# Remodelling a minibinder interface against a plant lipid-transfer protein

The target is non-specific lipid-transfer protein 2 from Arabidopsis thaliana. The site is a largely helical surface, rich in glycine and alanine and bordered by loops.

Target sequence: LMSCGTVNGNLAGCIAYLTRGAPLTQGCCNGVTNLKNMASTTPDRQQACRCLQSAAKAVGPGLNTARAAGLPSACKVNIPYKISASTNCNTVR

Starting design, a helical minibinder of 87 residues: SQEEKDLIEALKMLVKREREVKREYREIMREGKNEGKYSEEELREIAQETKDMIDFLRDVIKGAGKYFNDSKFKKELKDLQKEANSA

Backbone model:
Amino acid sequence: LMSCGTVNGNLAGCIAYLTRGAPLTQGCCNGVTNLKNMASTTPDRQQACRCLQSAAKAVGPGLNTARAAGLPSACKVNIPYKISASTNCNTVR
Amino acid sequence: SQEEKDLIEALKMLVKREREVKREYREIMREGKNEGKYSEEELREIAQETKDMIDFLRDVIKGAGKYFNDSKFKKELKDLQKEANSA
Repeated sequence: LMSCGTVNGNLAGCIAYLTRGAPLTQGCCNGVTNLKNMASTTPDRQQACRCLQSAAKAVGPGLNTARAAGLPSACKVNIPYKISASTNCNTVR
Repeated sequence: SQEEKDLIEALKMLVKREREVKREYREIMREGKNEGKYSEEELREIAQETKDMIDFLRDVIKGAGKYFNDSKFKKELKDLQKEANSA
């Protein structure tokens, strides 16, 4: 299974966008694309979902929840779930 | 660049949050152990959340080092990692 360390590392370029008023960068979107491409099986996608949920909780009150939930769309990457502390990762196919 | 500065400032905020989470964890563990204020399940959850925060910040700082090759930026990341580890 994909590790949360890999998931978190690919999000590093997104942190300023998700936590401050910084603009969305290509580095961030490259990371999102990498995450999508690495999650090739349903178990991988469920694990990525759990890692992202854990990351959202770790960032805490400083997280821009609208930007987090909309990040895949903003990067034009089709990820079949919302990045949110409330997503039910067991429903991710 | 401005991208590098924005990322460093965001990471500084996360380091500050990690210190707060660790402080809260230590206080909760002391209270739970000595006062019975929290169930064992609650203590386990809080410990896991604290570990997850520590791991998250370490991973993100490491990942950030791969985005920019500037030596000043990498030194700031190194200093941030030291600060995060020292709390």

Binder helix 1 runs past target I15, A16 and the stretch from T19 to T25, and also reaches target V59. Helix 2 covers target G5, N8, A12 and A58. All structures and outcomes described here are computational predictions, with no experimental measurement behind them. Each round mutates the working design, the best binder so far, and mutation positions always refer to the binder.

## Contacts with target A58 and the loop around A22

Round 1 introduces N to K at position 34, M to K at 53 and G to A at 63. Binder M53 rests on target A58, G63 grazes target G9 and A12, and N34 has no stable contact. Predicted binding is unchanged, and the starting design stays. Binder K53 still meets target A58, plausibly through the hydrocarbon part of its side chain, while A63 settles against target G9.

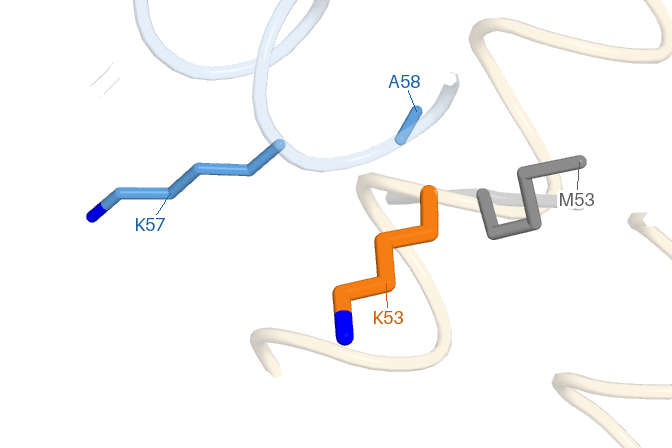
M to K at position 53 beside target K57 and A58, with the old side chain gray, the new one orange and target residues blue. The close-ups each come from a single predicted structure, whose polar contacts are dashed; the discussion ignores those that don't recur across predictions.

Round 2 combines D to Y at position 6, M to L at 13, L to F at 57 and S to E at 71. Of these, only D6 and M13 engage the target, at A22 and T19 respectively. The set is predicted to be neutral and is dropped. Y6 extends to target P23, F57 reaches target A58 and L13 turns to target R20. Lost packing elsewhere on that arginine may offset the gains.

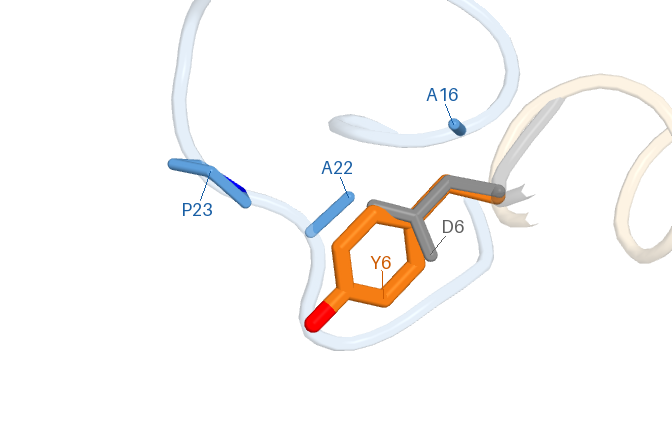
D to Y at position 6, with target A16, A22 and P23.

Round 3 makes D to V at position 6, A to T at 10 and Y to H at 67. Beforehand, D6 lies on target A22, A10 against target I15, A16 and R20, and Y67 across target A12, G13 and G27. The modelled interface deteriorates. V6 and H67 make only glancing contact, T10 loses target A16, and the tyrosine's hydrogen bond to the target G27 backbone disappears. Looser packing is a likely cause, though no single mutation can be blamed.

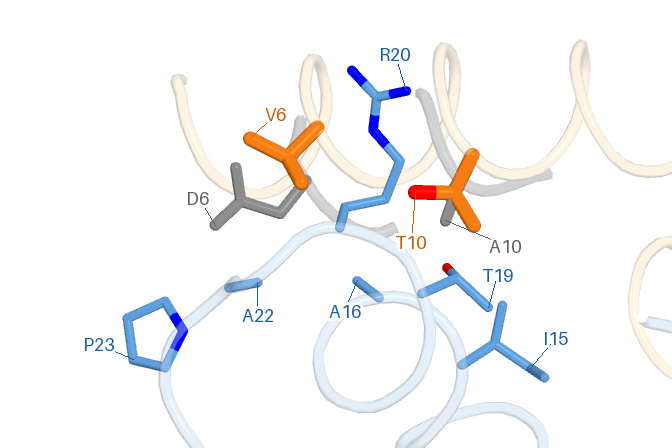
A to T at position 10 and D to V at 6, near target I15, A16, R20 and A22.

Round 4 revisits two of those contacts with D to Q at position 6 and A to W at 10. It adds G to P at 63 and A to M at 64, where the original residues skim target A12. Predicted binding is reduced. The binder shifts, with W10 hydrogen bonding to target T19 and P63 and M64 out of contact. Tryptophan may crowd a close approach, and proline may distort helix 2.

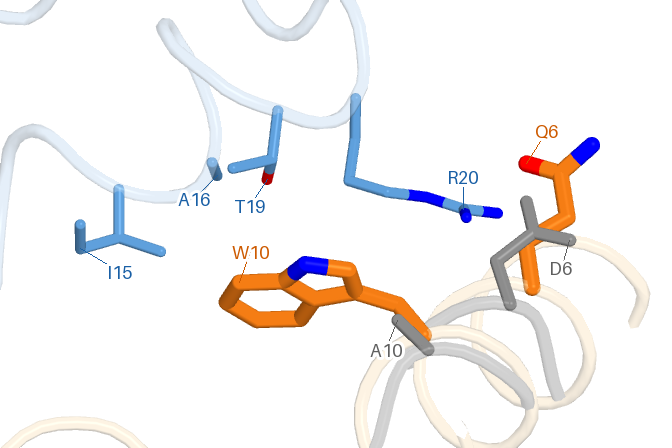
A to W at position 10 and D to Q at 6 near target I15, T19 and R20, with the old binder overlaid on the new pose.

## Hydrogen bonds and aromatic packing along helices 1 and 2

Round 5 tests A to D at position 10, R to F at 17, D to Y at 59 and G to L at 63. Binder R17 hydrogen bonds to the backbone of target A58 and V59, and D59 to target N8, while A10 and G63 face target I15 and G9 respectively. The modelled interaction gets much weaker. The binder cannot be placed reliably, so lost hydrogen bonds and a charge beside nonpolar residues are only possible explanations.

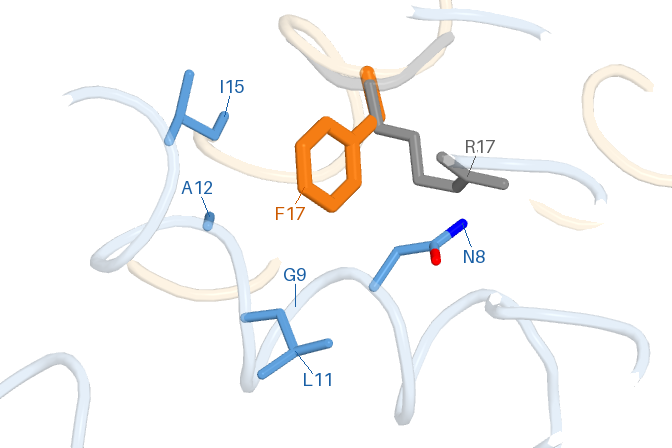
R to F at position 17, with target N8, A12 and I15 and the old binder overlaid on the new pose.

Round 6 alters helix 2: F to H at position 56, D to S at 59, A to Y at 64 and Y to L at 67. Binder F56 sits among target N8, A55, A58 and V59, with D59 also on target N8 and the others near target A12. Predicted binding is sharply reduced. No dependable arrangement emerges, perhaps because several of the helix's supports change at once.

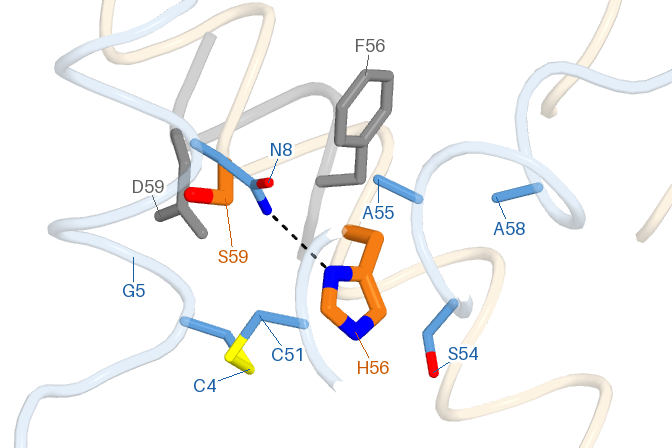
F to H at position 56 and D to S at 59, with target G5, N8, A55 and A58.

Round 7 brings R to Q at position 17, D to I at 52, D to S at 59 and V to I at 60. Besides the hydrogen-bonding R17 and D59, this replaces D52, which brushes target S54, and V60, which contacts target N8, A12 and I15. The combination is predicted to be deleterious. Q17 keeps the backbone bonds but loses packing, S59 no longer bonds to target N8, and I60 keeps valine's partners. Small losses may be accumulating.

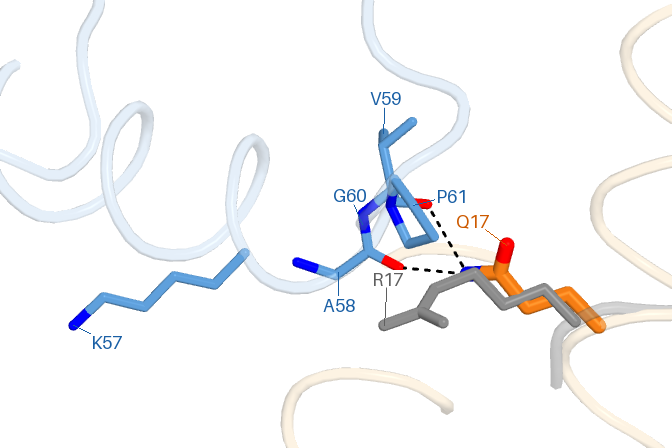
R to Q at position 17, alongside target K57 to P61.

Round 8 comprises D to Y at position 6, G to A at 63, Y to D at 67 and Q to L at 81. D6 meets target A22, G63 skims target G9, Y67 spans target A12, G13 and G27, and Q81 has no steady partner. The modelled interface holds level, so the starting design remains. D67 loses contact, whereas Y6 adds target P23 and A63 packs against target G9. Either Y67 is dispensable or these gains compensate.

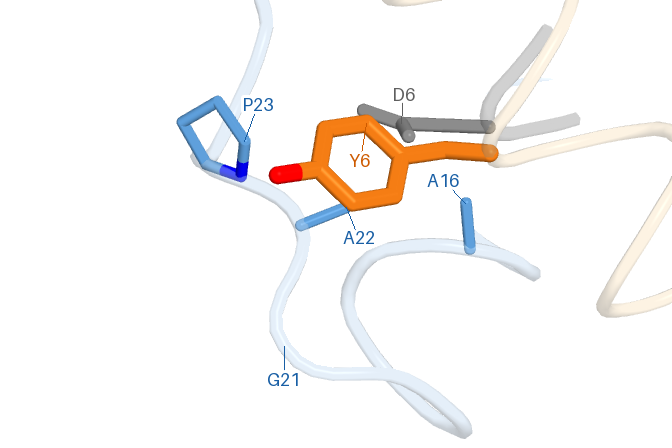
D to Y at position 6, facing target G21, A22 and P23.

Round 9 groups D to Y at position 6, M to K at 53, L to F at 57 and Q to I at 81. D6 touches target A22 and M53 target A58, while the others lack stable contacts. The modelled interface improves slightly, and all four mutations enter the working design. Y6 covers target A22 and P23, and both K53 and F57 meet target A58. Broad aromatic rings may suit these small nonpolar residues, although both rings also appear in the neutral round 2.

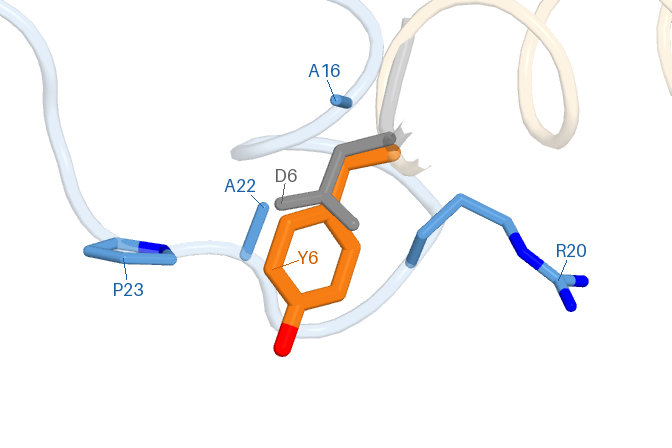
D to Y at position 6, among target A16, R20, A22 and P23.

## The surface around target N8

Round 10 applies A to W at position 10, F to L at 57, D to H at 59 and Y to L at 67. The outgoing residues' partners include target I15, A58, N8 and G13, respectively. The modelled interface deteriorates severely. No reliable placement is available to interpret, but tryptophan may again be too bulky for position 10.

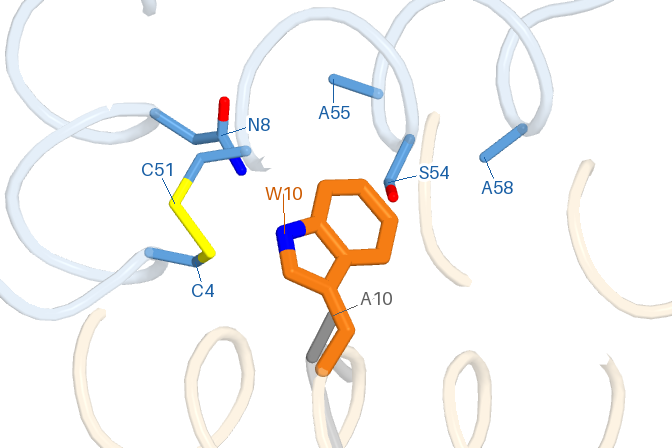
A to W at position 10, with target C4, N8, A55 and A58 and the old binder overlaid on the new pose.

Round 11 pairs M to L at position 13 with D to N at 59. M13 lies against target T19, and D59 against target G5 and N8. The modelled interaction gets weaker. L13 moves to target R20, and N59 loses the hydrogen bond and most of its packing. Since leucine features in the neutral round 2, suspicion falls tentatively on the asparagine.

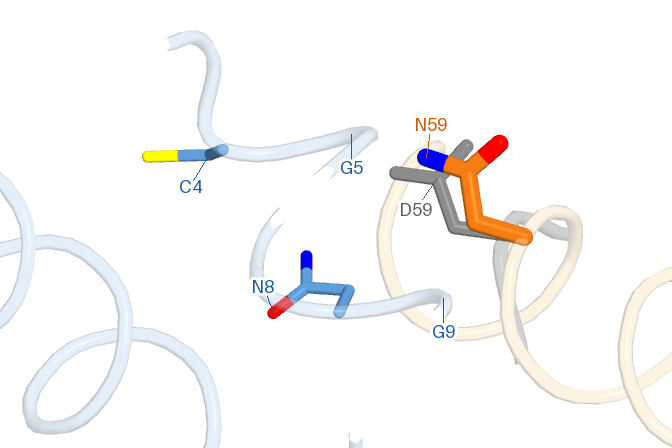
D to N at position 59, beside target G5, N8 and G9.

Round 12 makes E to D at position 9, K to F at 53 and D to W at 59. E9 grazes target R20, K53 rests on target A58, and D59 bonds to target N8. These mutations are predicted to be strongly deleterious. Yet D9 packs against target R20, F53 adds target K57, and W59 spreads from target G5 to A12, bonding to the G5 backbone. Its bulk may displace its neighbours, as binder V60 loses target A12.

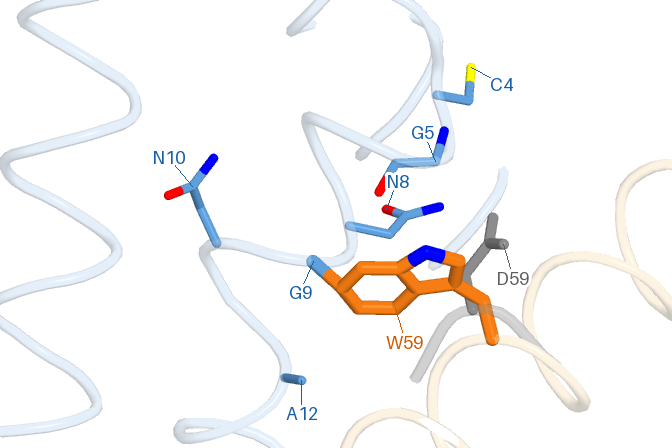
D to W at position 59, with target G5, N8, G9 and A12.

Round 13 changes F to E at position 56, amid target N8, A55, A58 and V59, and V to L at 60, against target A12 and I15. Predicted binding is reduced. E56 hydrogen bonds to target N8 and S54 but leaves target V59, L60 trades target A12 for N8, and binder D59 loses its hydrogen bond. The new polar contacts probably do not repay the cost of stripping water from a carboxylate.

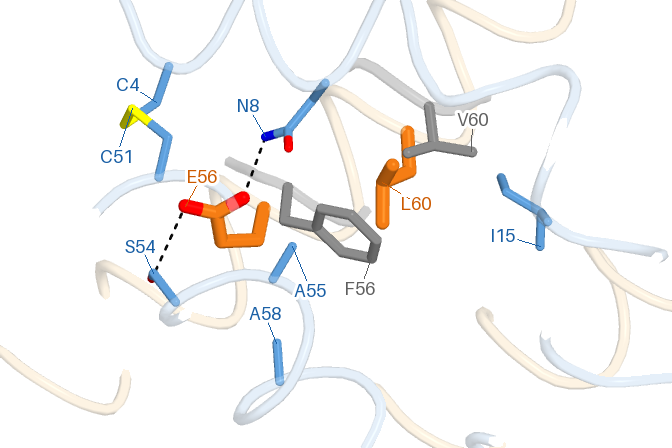
F to E at position 56 and V to L at 60, with target N8, I15, S54 and A58.

## The binding face and its supporting scaffold

Round 14 introduces I to K at position 46 and I to F at 61, neither in steady contact with the target. Predicted binding is improved, and both mutations are carried forward. The new residues also stay off the interface, but R17 gains a hydrogen bond to the backbone of target K57, and Y67 to that of target G27. The helices may sit differently, although the contacts do not show how either mutation acts.

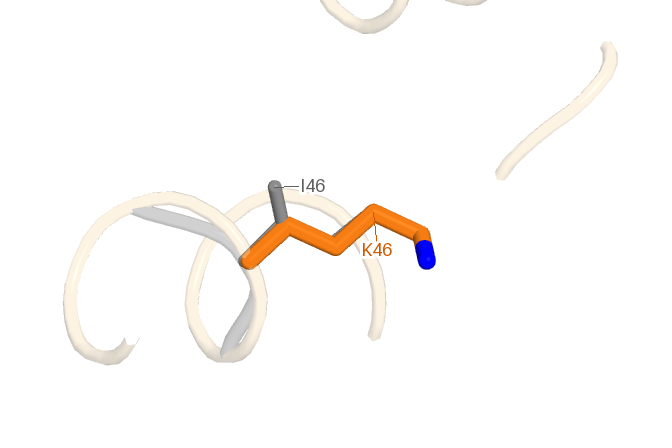
I to K at position 46, with no target residue near enough to draw.

Round 15 tests D to N at position 59, the partner of target G5 and N8, with D to E at 70 and I to Q at 81, both off the interface. The result is predicted to be neutral, and the working design stands. N59 retains only target G5. The hydrogen bond to target N8 thus appears expendable here, which cautions against blaming asparagine alone for round 11.

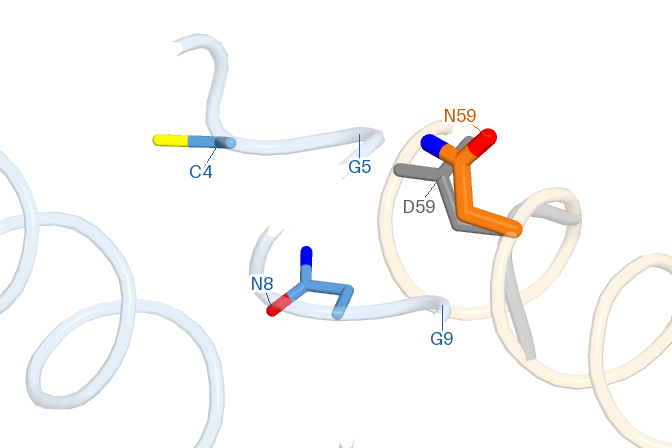
D to N at position 59, opposite target C4, G5, N8 and G9.

Round 16 combines L to I at position 7, which skims target A12 and A16, with D to H at 59, which bonds to target N8. The modelled interaction weakens. H59 packs against target G5 and N8 without that bond, and I7 brushes only target A16. The ring may fit less well than a compact side chain, but the branched isoleucine could contribute.

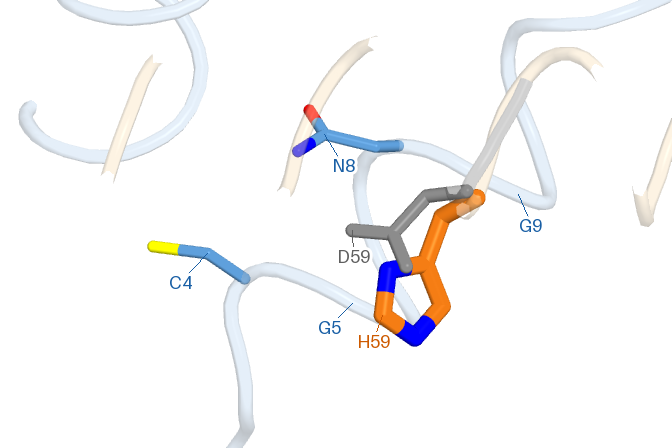
D to H at position 59, next to target G5 and N8.

Round 17 makes M to S at position 13, R to L at 17, D to T at 52 and F to V at 56. M13 touches target T19, R17 bonds to the backbone of target K57 to V59, F56 bridges target N8 and V59, and D52 has no stable partner. Predicted binding is greatly reduced. S13 bonds to target R20, but L17 cannot replace arginine's hydrogen bonds, and V56 reaches only target A55 and A58. Together these losses probably loosen the centre of the interface.

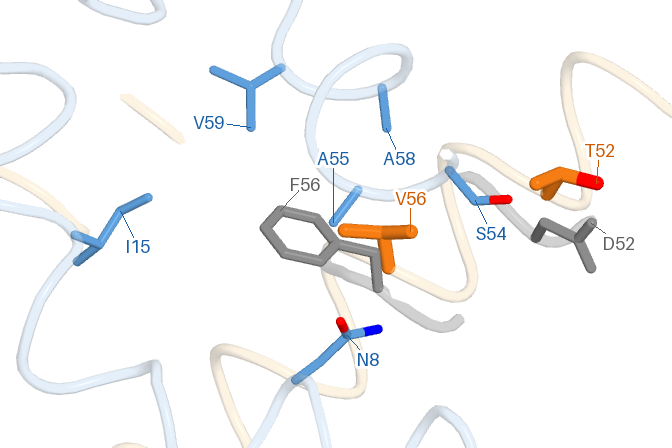
F to V at position 56 and D to T at 52, with target N8, S54, A55 and A58.

Round 18 introduces G to A at position 32 and D to E at both 70 and 79, all without steady target contact. The modelled interface improves slightly, and the mutations are kept. The contacts offer no explanation, though alanine and glutamate generally favour helices more than the residues they replace, which may help at 32 and 79.

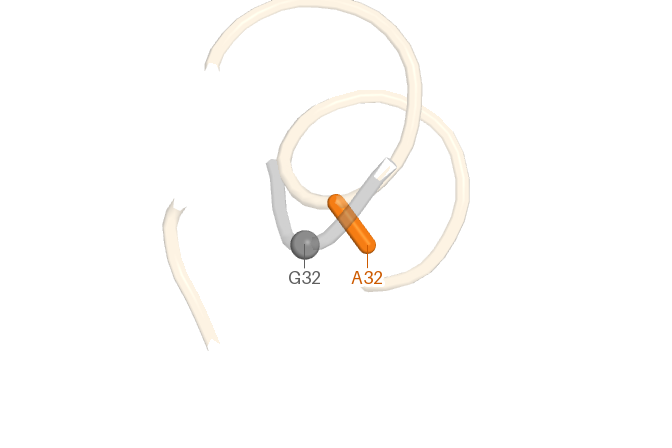
G to A at position 32, with no target residue in range.

## Requirements of the site

Round 18 yields the best design overall, with a confidently modelled interface and predicted binding far better than at the start. Relative to the starting design it carries Y6, A32, K46, K53, F57, F61, E70, E79 and I81.

Final sequence: SQEEKYLIEALKMLVKREREVKREYREIMREAKNEGKYSEEELREKAQETKDKIDFFRDVFKGAGKYFNESKFKKELKELIKEANSA

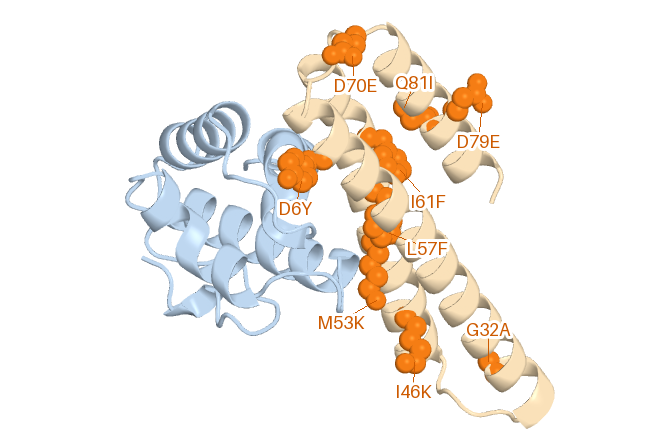
The final complex, with the target pale blue, the binder pale orange and side chains that differ from the start as orange spheres.

The predictions favour close nonpolar packing flanked by hydrogen bonds. On binder helix 2, this means phenylalanine at 56 between target N8 and V59, valine at 60 against target A12 and I15, and a compact polar residue at 59, preferably aspartate. On helix 1, it means a small residue at 10, methionine at 13 against target T19, and arginine at 17 reaching the target backbone. Aromatic rings at 6, 57 and 67 extend the contact surface, although their individual value is uncertain, and positions off the interface can also help.

Because every round changes several residues, the cautions rest on combinations. The predictions disfavour sets that enlarge position 10, put a ring at 59, shorten the arginine at 17, or replace the phenylalanine at 56 with something smaller or more polar, even when new contacts appear.